The starting design is an antibody Fv directed at an Fe-S oxidoreductase from Bacillaceae, or possibly one domain of that protein.

Starting design: VH: QVQLQESGAGLVKPSETLSLTCGVAGGSISSYSWSWIRQPPGKGLEWIGEINKNGNTDYNPSLKSRVTISVDTSKSQFSLKLSSVTAADTAVYYCARYNPKSKHPTVLDYWGQGTLVTVSS VL: DIQMTQSPSILSASVGDRVTITCRASQSIFSALAWYQQKPGKAPTLVIYDATKLQSGVPSRFSGTESGTEFTLTISSLQPDDFATYYCQQGFFEPDTFGQGTKLEIK

Target: MQVIMDKESKRWIEAKGRELTVKILEAKACCAPGVQEVIAVPGKPKKTEYFNQVNYEDLSIYVQKPLSGKEKLTLKLSGFSILKSLSAKVE

Predicted complex (target, then binder):
């Protein structure tokens, strides 16, 4: 899996402890076929057997196993000040 | 039906190693993940670490340099060693089981009775 | 580490009261929250898991809710057996972390 992020996203993840969890949002989908919401949050998941670890430079990114067959993970920082969060797209 | 019982010395001298064993009865130790938790007298709970059913360990970063958790399947036991103890390590120590029925690793459904370990000169 | 903040620290109530204890996580923990009851001199016992699910053998007067990063434990009609200290715990992220506890006392 190829990981793409800008410098601001990398610095933000570094400030949060250099670990990131990427998983499918389990909200019930009702509307668009094939749409899969993905969330990226700081931290190492406890049940690591459900994730594959992807190293990006000095960062550890834990990608949920159903997502690991995808080709590309794009991370982008959005929001402002202390309300910044990562958005994730998997394709 | 599953029973957990902590055992070990209740008094440990500073700088020595605290060593506890949890005996597991009424279940297969290799089918589950196991944890050690401690509680200083009159205070809250602190997770020490765990050993999963594959034998992999994870430890609280605040204790990681001093903690070893291991399992002996032939004796149905798992153990805790905490090195270089100080008075701050005085606590009631609990062993506990993770139940896989939860989709999340938060279910400690069986706990031992707990054992007080005092660190004193 | 994920901070789990409980409120109140002490709650005084009478038998028959409805009580609610709150736990706030410092970030999303994806429903990976448990509630434990601990009586003096005893080990904790599991009350609620996965934020809202009642453990087998626990009276139905206990319930849990989740809204974002806020979690509640509610006892709908307090019984004498329910006076204890209650802890929340997250376990999605390493390390596991507990709230500081809420002591539920008889008024």
């Amino acid at each position: 899996m190829q990981v793409i992020m800008d410098k601001e996203s990398k610095r933000w993840i570094e400030a949060k402890g250099r670990e990131l969890t990427v998983k499918i949002l389990e909200a019930k989908a009702c509307c668009a076929p094939g749409v899969q919401e993905v969330i990226a949050v700081p931290g190492k998941p406890k049940k690591t057997e459900y994730f594959n670890q992807v190293n990006y430079e000095d960062l550890s990114i834990y990608v949920q196993k159903p997502l690991s067959g995808k080709e590309k993970l794009t991370l982008k920082l959005s929001g402002f000040s202390i309300l910044k969060s990562l958005s994730a797209k998997v394709e | 039906q599953v029973q957990l019982q902590e055992s070990g010395a209740g008094l440990v001298k500073p700088s020595e190693t605290l060593s506890l064993t949890c005996g597991v009865a009424g279940g297969s130790i290799s089918s589950y993940s196991w944890s050690w938790i401690r509680q200083p007298p009159g205070k809250g709970l602190e997770w020490i670490g765990e050993i999963n059913k594959n034998g992999n360990t994870d430890y609280n970063p605040s204790l990681k340099s001093r903690v070893t958790i291991s399992v002996d399947t032939s004796k149905s036991q798992f153990s805790l060693k905490l090195s270089s103890v100080t008075a701050a390590d005085t606590a009631v120590y609990y062993c506990a089981r993770y139940n896989p029925k939860s989709k999340h690793p938060t279910v400690l459904d069986y706990w031992g009775q707990g054992t007080l370990v005092t660190v004193s000169s | 580490d994920i901070q789990m903040t409980q409120s109140p620290s002490i709650l005084s109530a009478s038998v028959g009261d409805r009580v609610t204890i709150t736990c706030r996580a410092s970030q999303s923990i994806f429903s990976a929250l448990a509630w434990y009851q601990q009586k003096p001199g005893k080990a904790p016992t599991l009350v609620i898991y996965d934020a809202t699910k009642l453990q087998s053998g626990v009276p139905s007067r206990f319930s849990g809710t989740e809204s974002g990063t806020e979690f509640t434990l509610t006892i709908s009609s307090l019984q004498p057996d329910d006076f204890a200290t209650y802890y929340c715990q997250q376990g999605f992220f390493e390390p596991d972390t507990f709230g500081q506890g809420t002591k539920l006392e008889i008024k």

All structures and effects on binding described here come from computer prediction, not laboratory measurement. Binder residues carry H: for the heavy chain or L: for the light chain, and target residues have no prefix. Numbering runs sequentially along each chain rather than by an antibody scheme.

The Fv sits over a target loop, G43 to K47, and the neighbouring strands. K46 forms salt bridges with H:E50 and L:D96, and hydrogen bonds with H:Y98 and the backbones of H:P105 and L:F92. L:E94 meets K44 through both charge and backbone, while L:Q27 hydrogen-bonds to the P42 backbone. L:F30 covers K23, I39 and V41, L:F92 lies against T21, K23 and P45, and L:F93 rests on V41 and G43.

Each variant is compared with the parent sequence, the best design up to that point.

## Variant 1

Is predicted binding worse or better with H:Y98W + L:D96Y?

Prediction: Worse. In the parent sequence, both residues hold K46. Tryptophan lacks the hydroxyl of H:Y98, and tyrosine replaces the charge of L:D96 with bulk. The variant cannot be placed reliably, plausibly because the lysine's pocket is disrupted, though neither edit can be blamed separately.

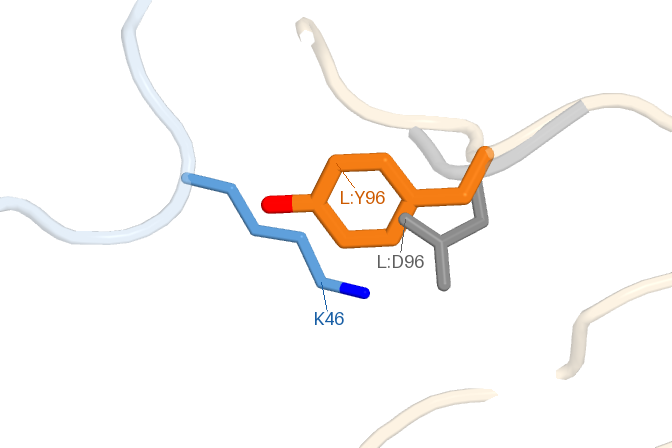
L:D96Y near K46, overlaid on the parent pose, with the old side chain gray, the new one orange and the target blue. Each close-up shows one of several predicted models, with close polar atoms joined by dashes; the text follows the consensus of the predictions, so the two can differ.

## Variant 2

What does L:F93Y do to the modelled interaction?

Prediction: It loosens it. L:F93 lies on V41 and G43, but with tyrosine the binding arrangement becomes uncertain. This largely nonpolar spot may offer the added hydroxyl no partner.

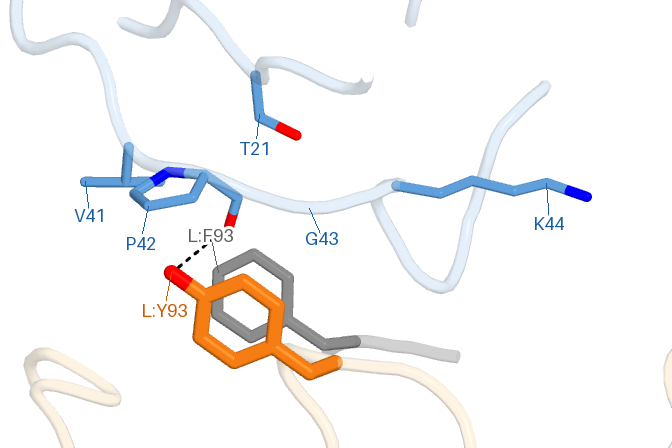
L:F93Y with target residues T21 and V41 to K44.

## Variant 3

Is H:H104Y + L:E94F expected to hold the target as well as before?

Prediction: Yes, and even better. L:F94 gives up the salt bridge to K44 but keeps the backbone hydrogen bond and lies against that lysine, whose long hydrocarbon stem can suit a ring. Neither H:H104 nor H:Y104 contacts the target steadily, although neighbouring H:K103 gains a salt bridge to E26. The credit cannot be divided, and both edits carry forward.

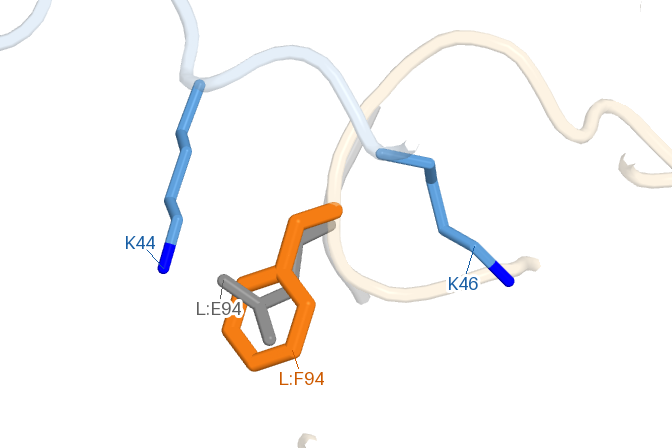
L:E94F beside K44 and K46.

## Variant 4

Does H:P105L make computed binding worse or better?

Prediction: Better. The proline rests against K47, whereas leucine only grazes it, and L:F94 loses its packing against K44. These contacts do not explain the gain. The edit joins the parent sequence.

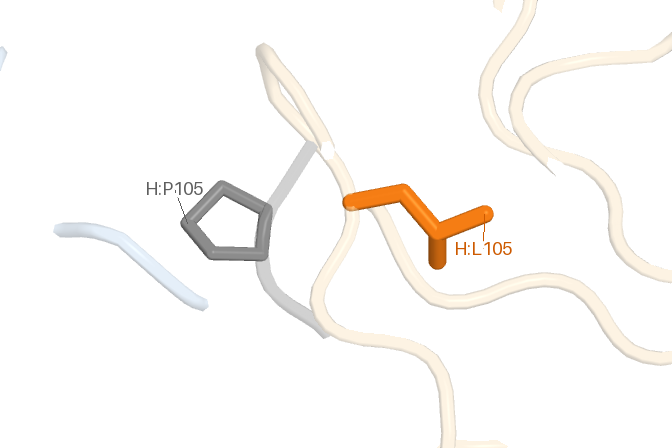
H:P105L with the old binder overlaid on the new pose and no target residue near enough to draw.

## Variant 5

How does L:F92Y affect the predicted interaction?

Prediction: Nothing notable changes. Tyrosine retains the K23 contact and the backbone hydrogen bond to K46 but leaves T21 and P45, suggesting that those contacts are not essential. The edit is not kept.

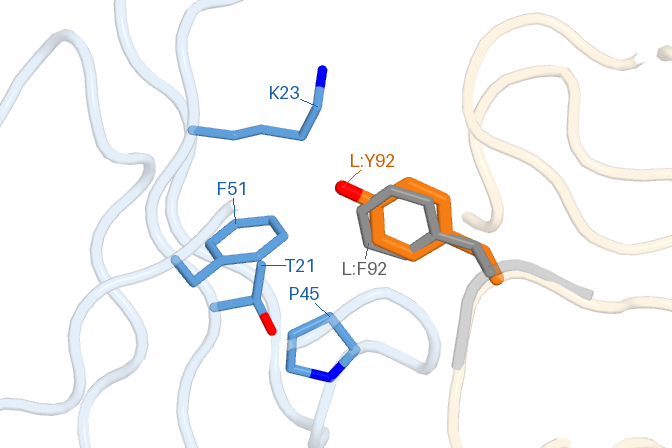
L:F92Y among T21, K23, P45 and F51.

## Variant 6

Does the H:K103D variant hold on as well in the model?

Prediction: No, it holds on less well. The salt bridge to E26 disappears, and aspartate merely brushes K47 and Y50. Reversing the charge near an acidic target residue is the likely cost, so H:K103 stays.

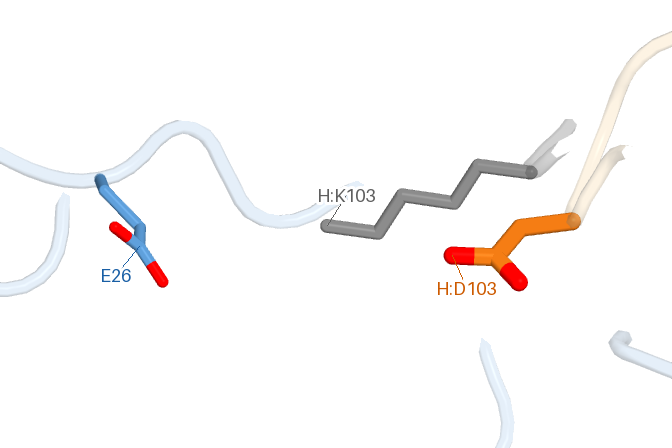
H:K103D and target residue E26.

## Variant 7

Is binding expected to be worse or better with H:Y104N + L:F92Y?

Prediction: Better. H:Y104 skims K47 and Q64, while the smaller asparagine skims only K47. L:Y92 again keeps K23 and the K46 backbone bond while leaving T21 and P45. Elsewhere, K44 gains a salt bridge from H:D58 and regains contact with the L:F94 ring. Since L:F92Y alone is neutral on the same parent sequence, H:Y104N probably drives the gain, by itself or together with the tyrosine. Both carry forward.

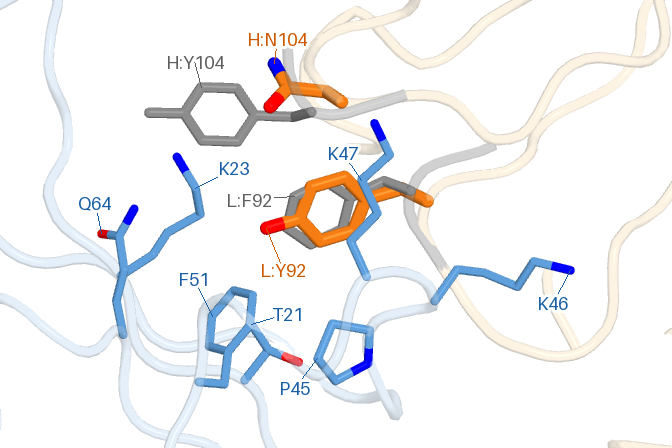
H:Y104N + L:F92Y with nearby target residues, including K23, K46, K47 and Q64.

## Variant 8

What does L:D96P do to the computed interaction?

Prediction: It loosens it greatly. Proline cannot replace the aspartate's salt bridge to K46, and its rigid backbone may also distort CDR-L3. No dependable complex emerges, and the edit is dropped.

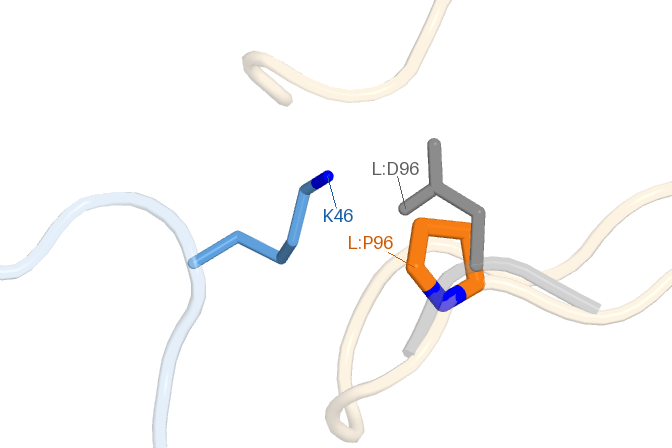
L:D96P near K46, overlaid on the parent pose.

## Variant 9

With H:N104E + L:F30L, is the modelled hold as good as before?

Prediction: No, it is far weaker. H:E104 exchanges a glancing contact with K47 for a salt bridge to K23 and a hydrogen bond to Q64. However, L:L30 reaches only I39, where phenylalanine also spans K23 and V41. Lost aromatic coverage may outweigh the new polar bonds, but the edits are not tested apart. Neither is kept.

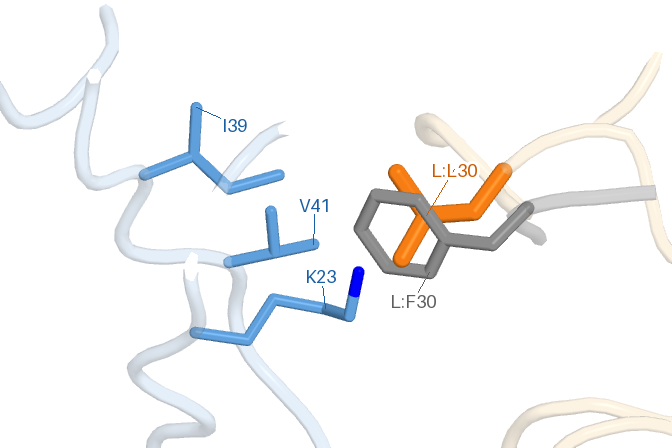
L:F30L beside K23, I39 and V41.

## Variant 10

Is predicted binding worse or better with L:F93S?

Prediction: Far worse. Small, polar serine is unlikely to cover V41 and G43 as the ring does, and the model finds no convincing placement for the Fv. L:F93 stays.

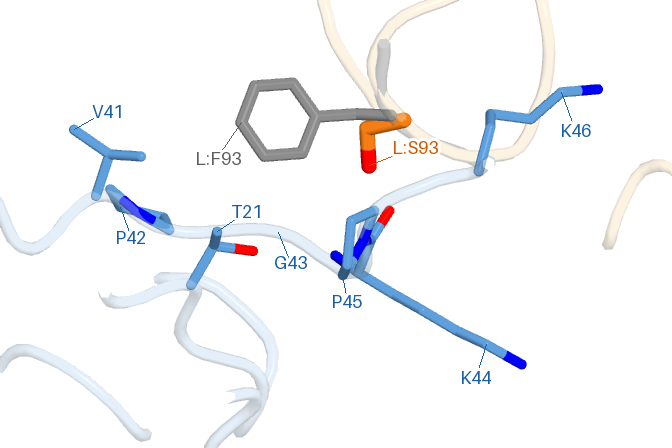
L:F93S overlaid on the parent pose, with T21 and V41 to K46.

## Variant 11

What happens to the modelled interaction with L:F30A + L:F93Q?

Prediction: It loosens sharply. Both rings that meet V41 are removed, one also serving K23 and I39 and the other G43. The pose becomes unreliable, probably because short alanine and polar glutamine cannot rebuild this hydrophobic cluster. The parent sequence stands.

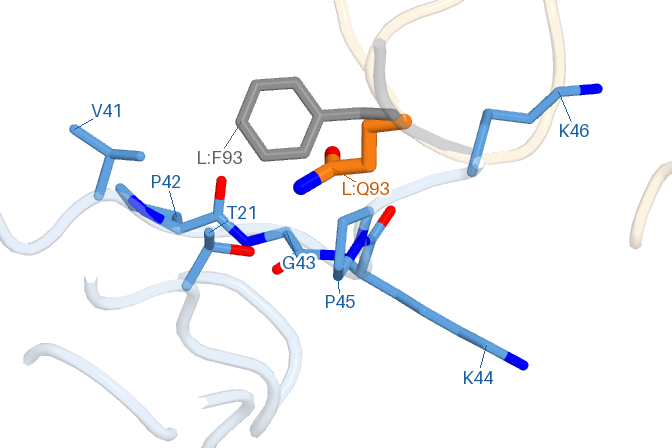
L:F93Q overlaid on the parent pose, alongside T21 and V41 to K46.

## Variant 12

Is the L:D96Q variant expected to hold the target equally well?

Prediction: No, less well. Glutamine still lies against K46, now joined by H:W47, but forms no salt bridge. The bridge between H:D58 and K44 also goes. Packing appears to be a poor substitute for negative charge here, and L:D96 is retained.

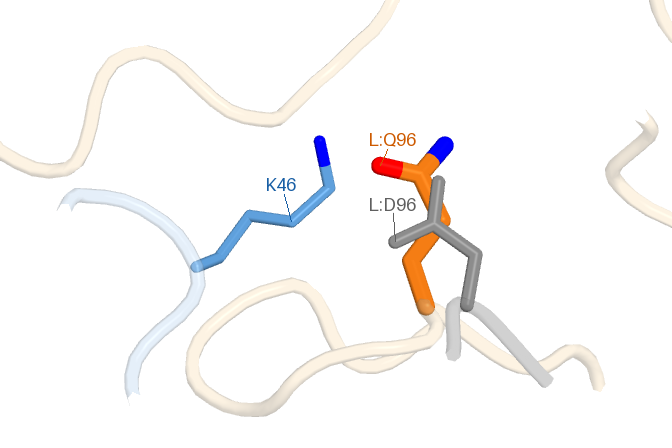
L:D96Q next to K46.

## Variant 13

Does H:L105S leave computed binding worse or better?

Prediction: Better. Leucine makes only marginal contact with K47, whereas the serine's backbone hydrogen-bonds to it. A smaller side chain may let CDR-H3 settle closer to this lysine. The variant becomes the parent sequence.

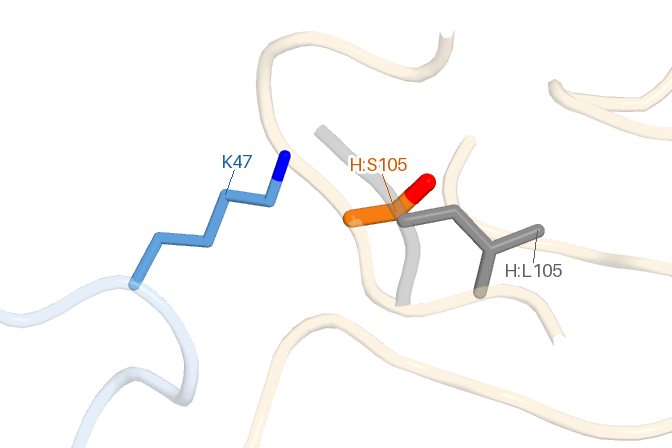
H:L105S next to K47.

## Variant 14

What does L:Q27Y + L:F93M do to the predicted interaction?

Prediction: It loosens it greatly. The edits remove the amide that bonds to the P42 backbone and replace the flat ring over V41 and G43 with a flexible chain. Either could be responsible, and the structure is too uncertain to assign new contacts. Both are discarded.

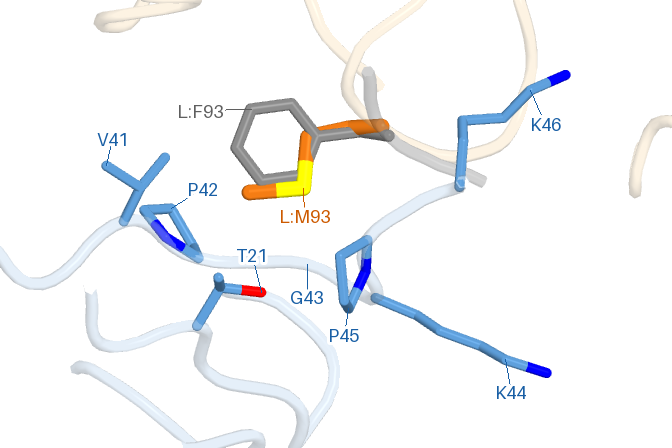
L:F93M with T21 and V41 to K46.

## Variant 15

Does the L:F93T variant keep as good a hold in the model?

Prediction: No, it holds on far less well. The Fv adopts a different pose, in which threonine hydrogen-bonds to the M5 backbone instead of covering V41 and G43. This suggests that the ring helps fix the binder's position. The edit is rejected.

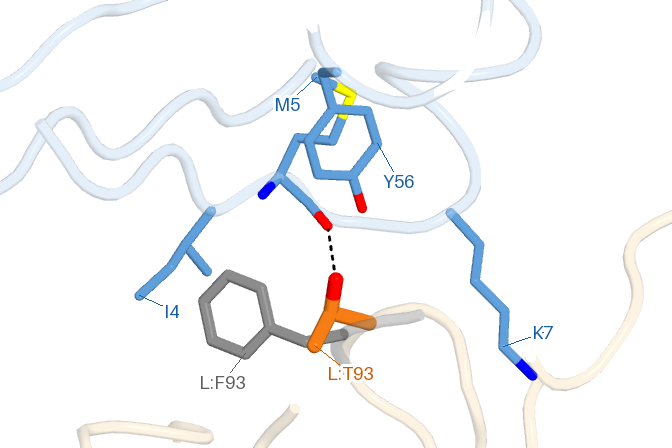
L:F93T with the old binder overlaid on the new pose, near I4, M5, K7 and Y56.

## Variant 16

Is modelled binding worse or better with L:F93K?

Prediction: Far worse. The ring on V41 and G43 gives way to a positive charge beside a lysine-rich loop. Lost packing and repulsion are both plausible, though no trustworthy pose is available to distinguish them. The parent sequence is unchanged.

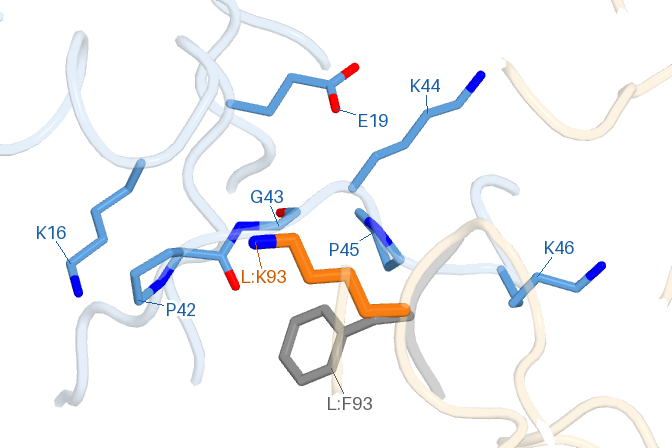
L:F93K overlaid on the parent pose, with K16, E19 and P42 to K46.

## Variant 17

How does L:Y92W affect the computed interaction?

Prediction: It holds about as before. Tryptophan preserves the K23 contact and K46 backbone bond and also reaches T21, P45 and F51. The wider coverage brings no clear benefit, so L:Y92 stays.

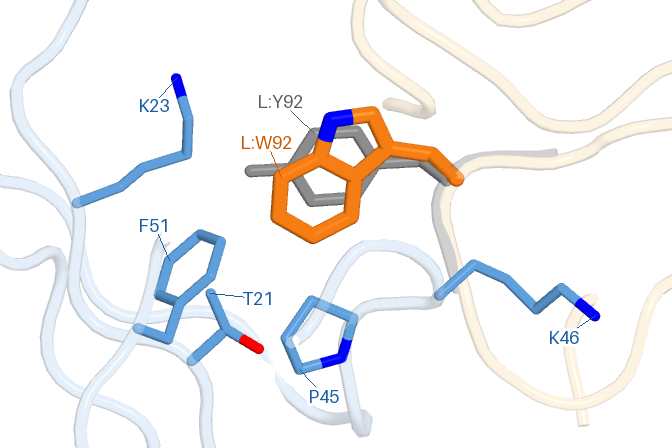
L:Y92W among T21, K23, P45, K46 and F51.

## What the predictions favor

The best design is variant 13, which differs from the start by H:H104N + H:P105S + L:F92Y + L:E94F. It is predicted to bind far better than the starting design, and its interface is modelled with confidence.

Final design: VH: QVQLQESGAGLVKPSETLSLTCGVAGGSISSYSWSWIRQPPGKGLEWIGEINKNGNTDYNPSLKSRVTISVDTSKSQFSLKLSSVTAADTAVYYCARYNPKSKNSTVLDYWGQGTLVTVSS VL: DIQMTQSPSILSASVGDRVTITCRASQSIFSALAWYQQKPGKAPTLVIYDATKLQSGVPSRFSGTESGTEFTLTISSLQPDDFATYYCQQGYFFPDTFGQGTKLEIK

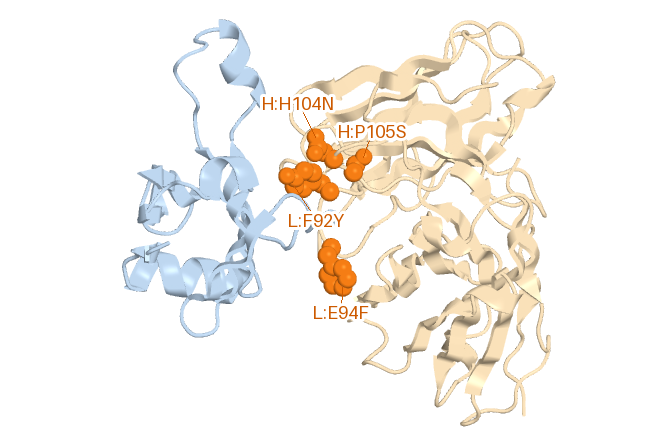
The whole final complex, with the target pale blue, the binder pale orange and side chains that differ from the start as orange spheres.

The predictions favor a binder that gives each lysine of the target loop suitable partners. K46 takes negative charge from H:E50 and L:D96, a hydrogen bond from H:Y98 and packing from H:T106. K44 pairs with H:D58, and the L:F94 ring lies against both lysines. K47 bonds to the backbone at H:S102, H:K103 and H:S105, in a loop that fares best with compact, neutral, polar residues at H:104 and H:105.

On the neighbouring strands, the predictions favor aromatic cover around V41. L:93 needs phenylalanine, with even tyrosine falling short. L:F30 also appears important, although it is only changed alongside other edits. L:92 is more tolerant, accepting phenylalanine, tyrosine or tryptophan while keeping its backbone bond to K46.

The changes to avoid, by these predictions, are removing the charge at L:D96, making H:K103 acidic, and shrinking or adding polarity to the rings around V41.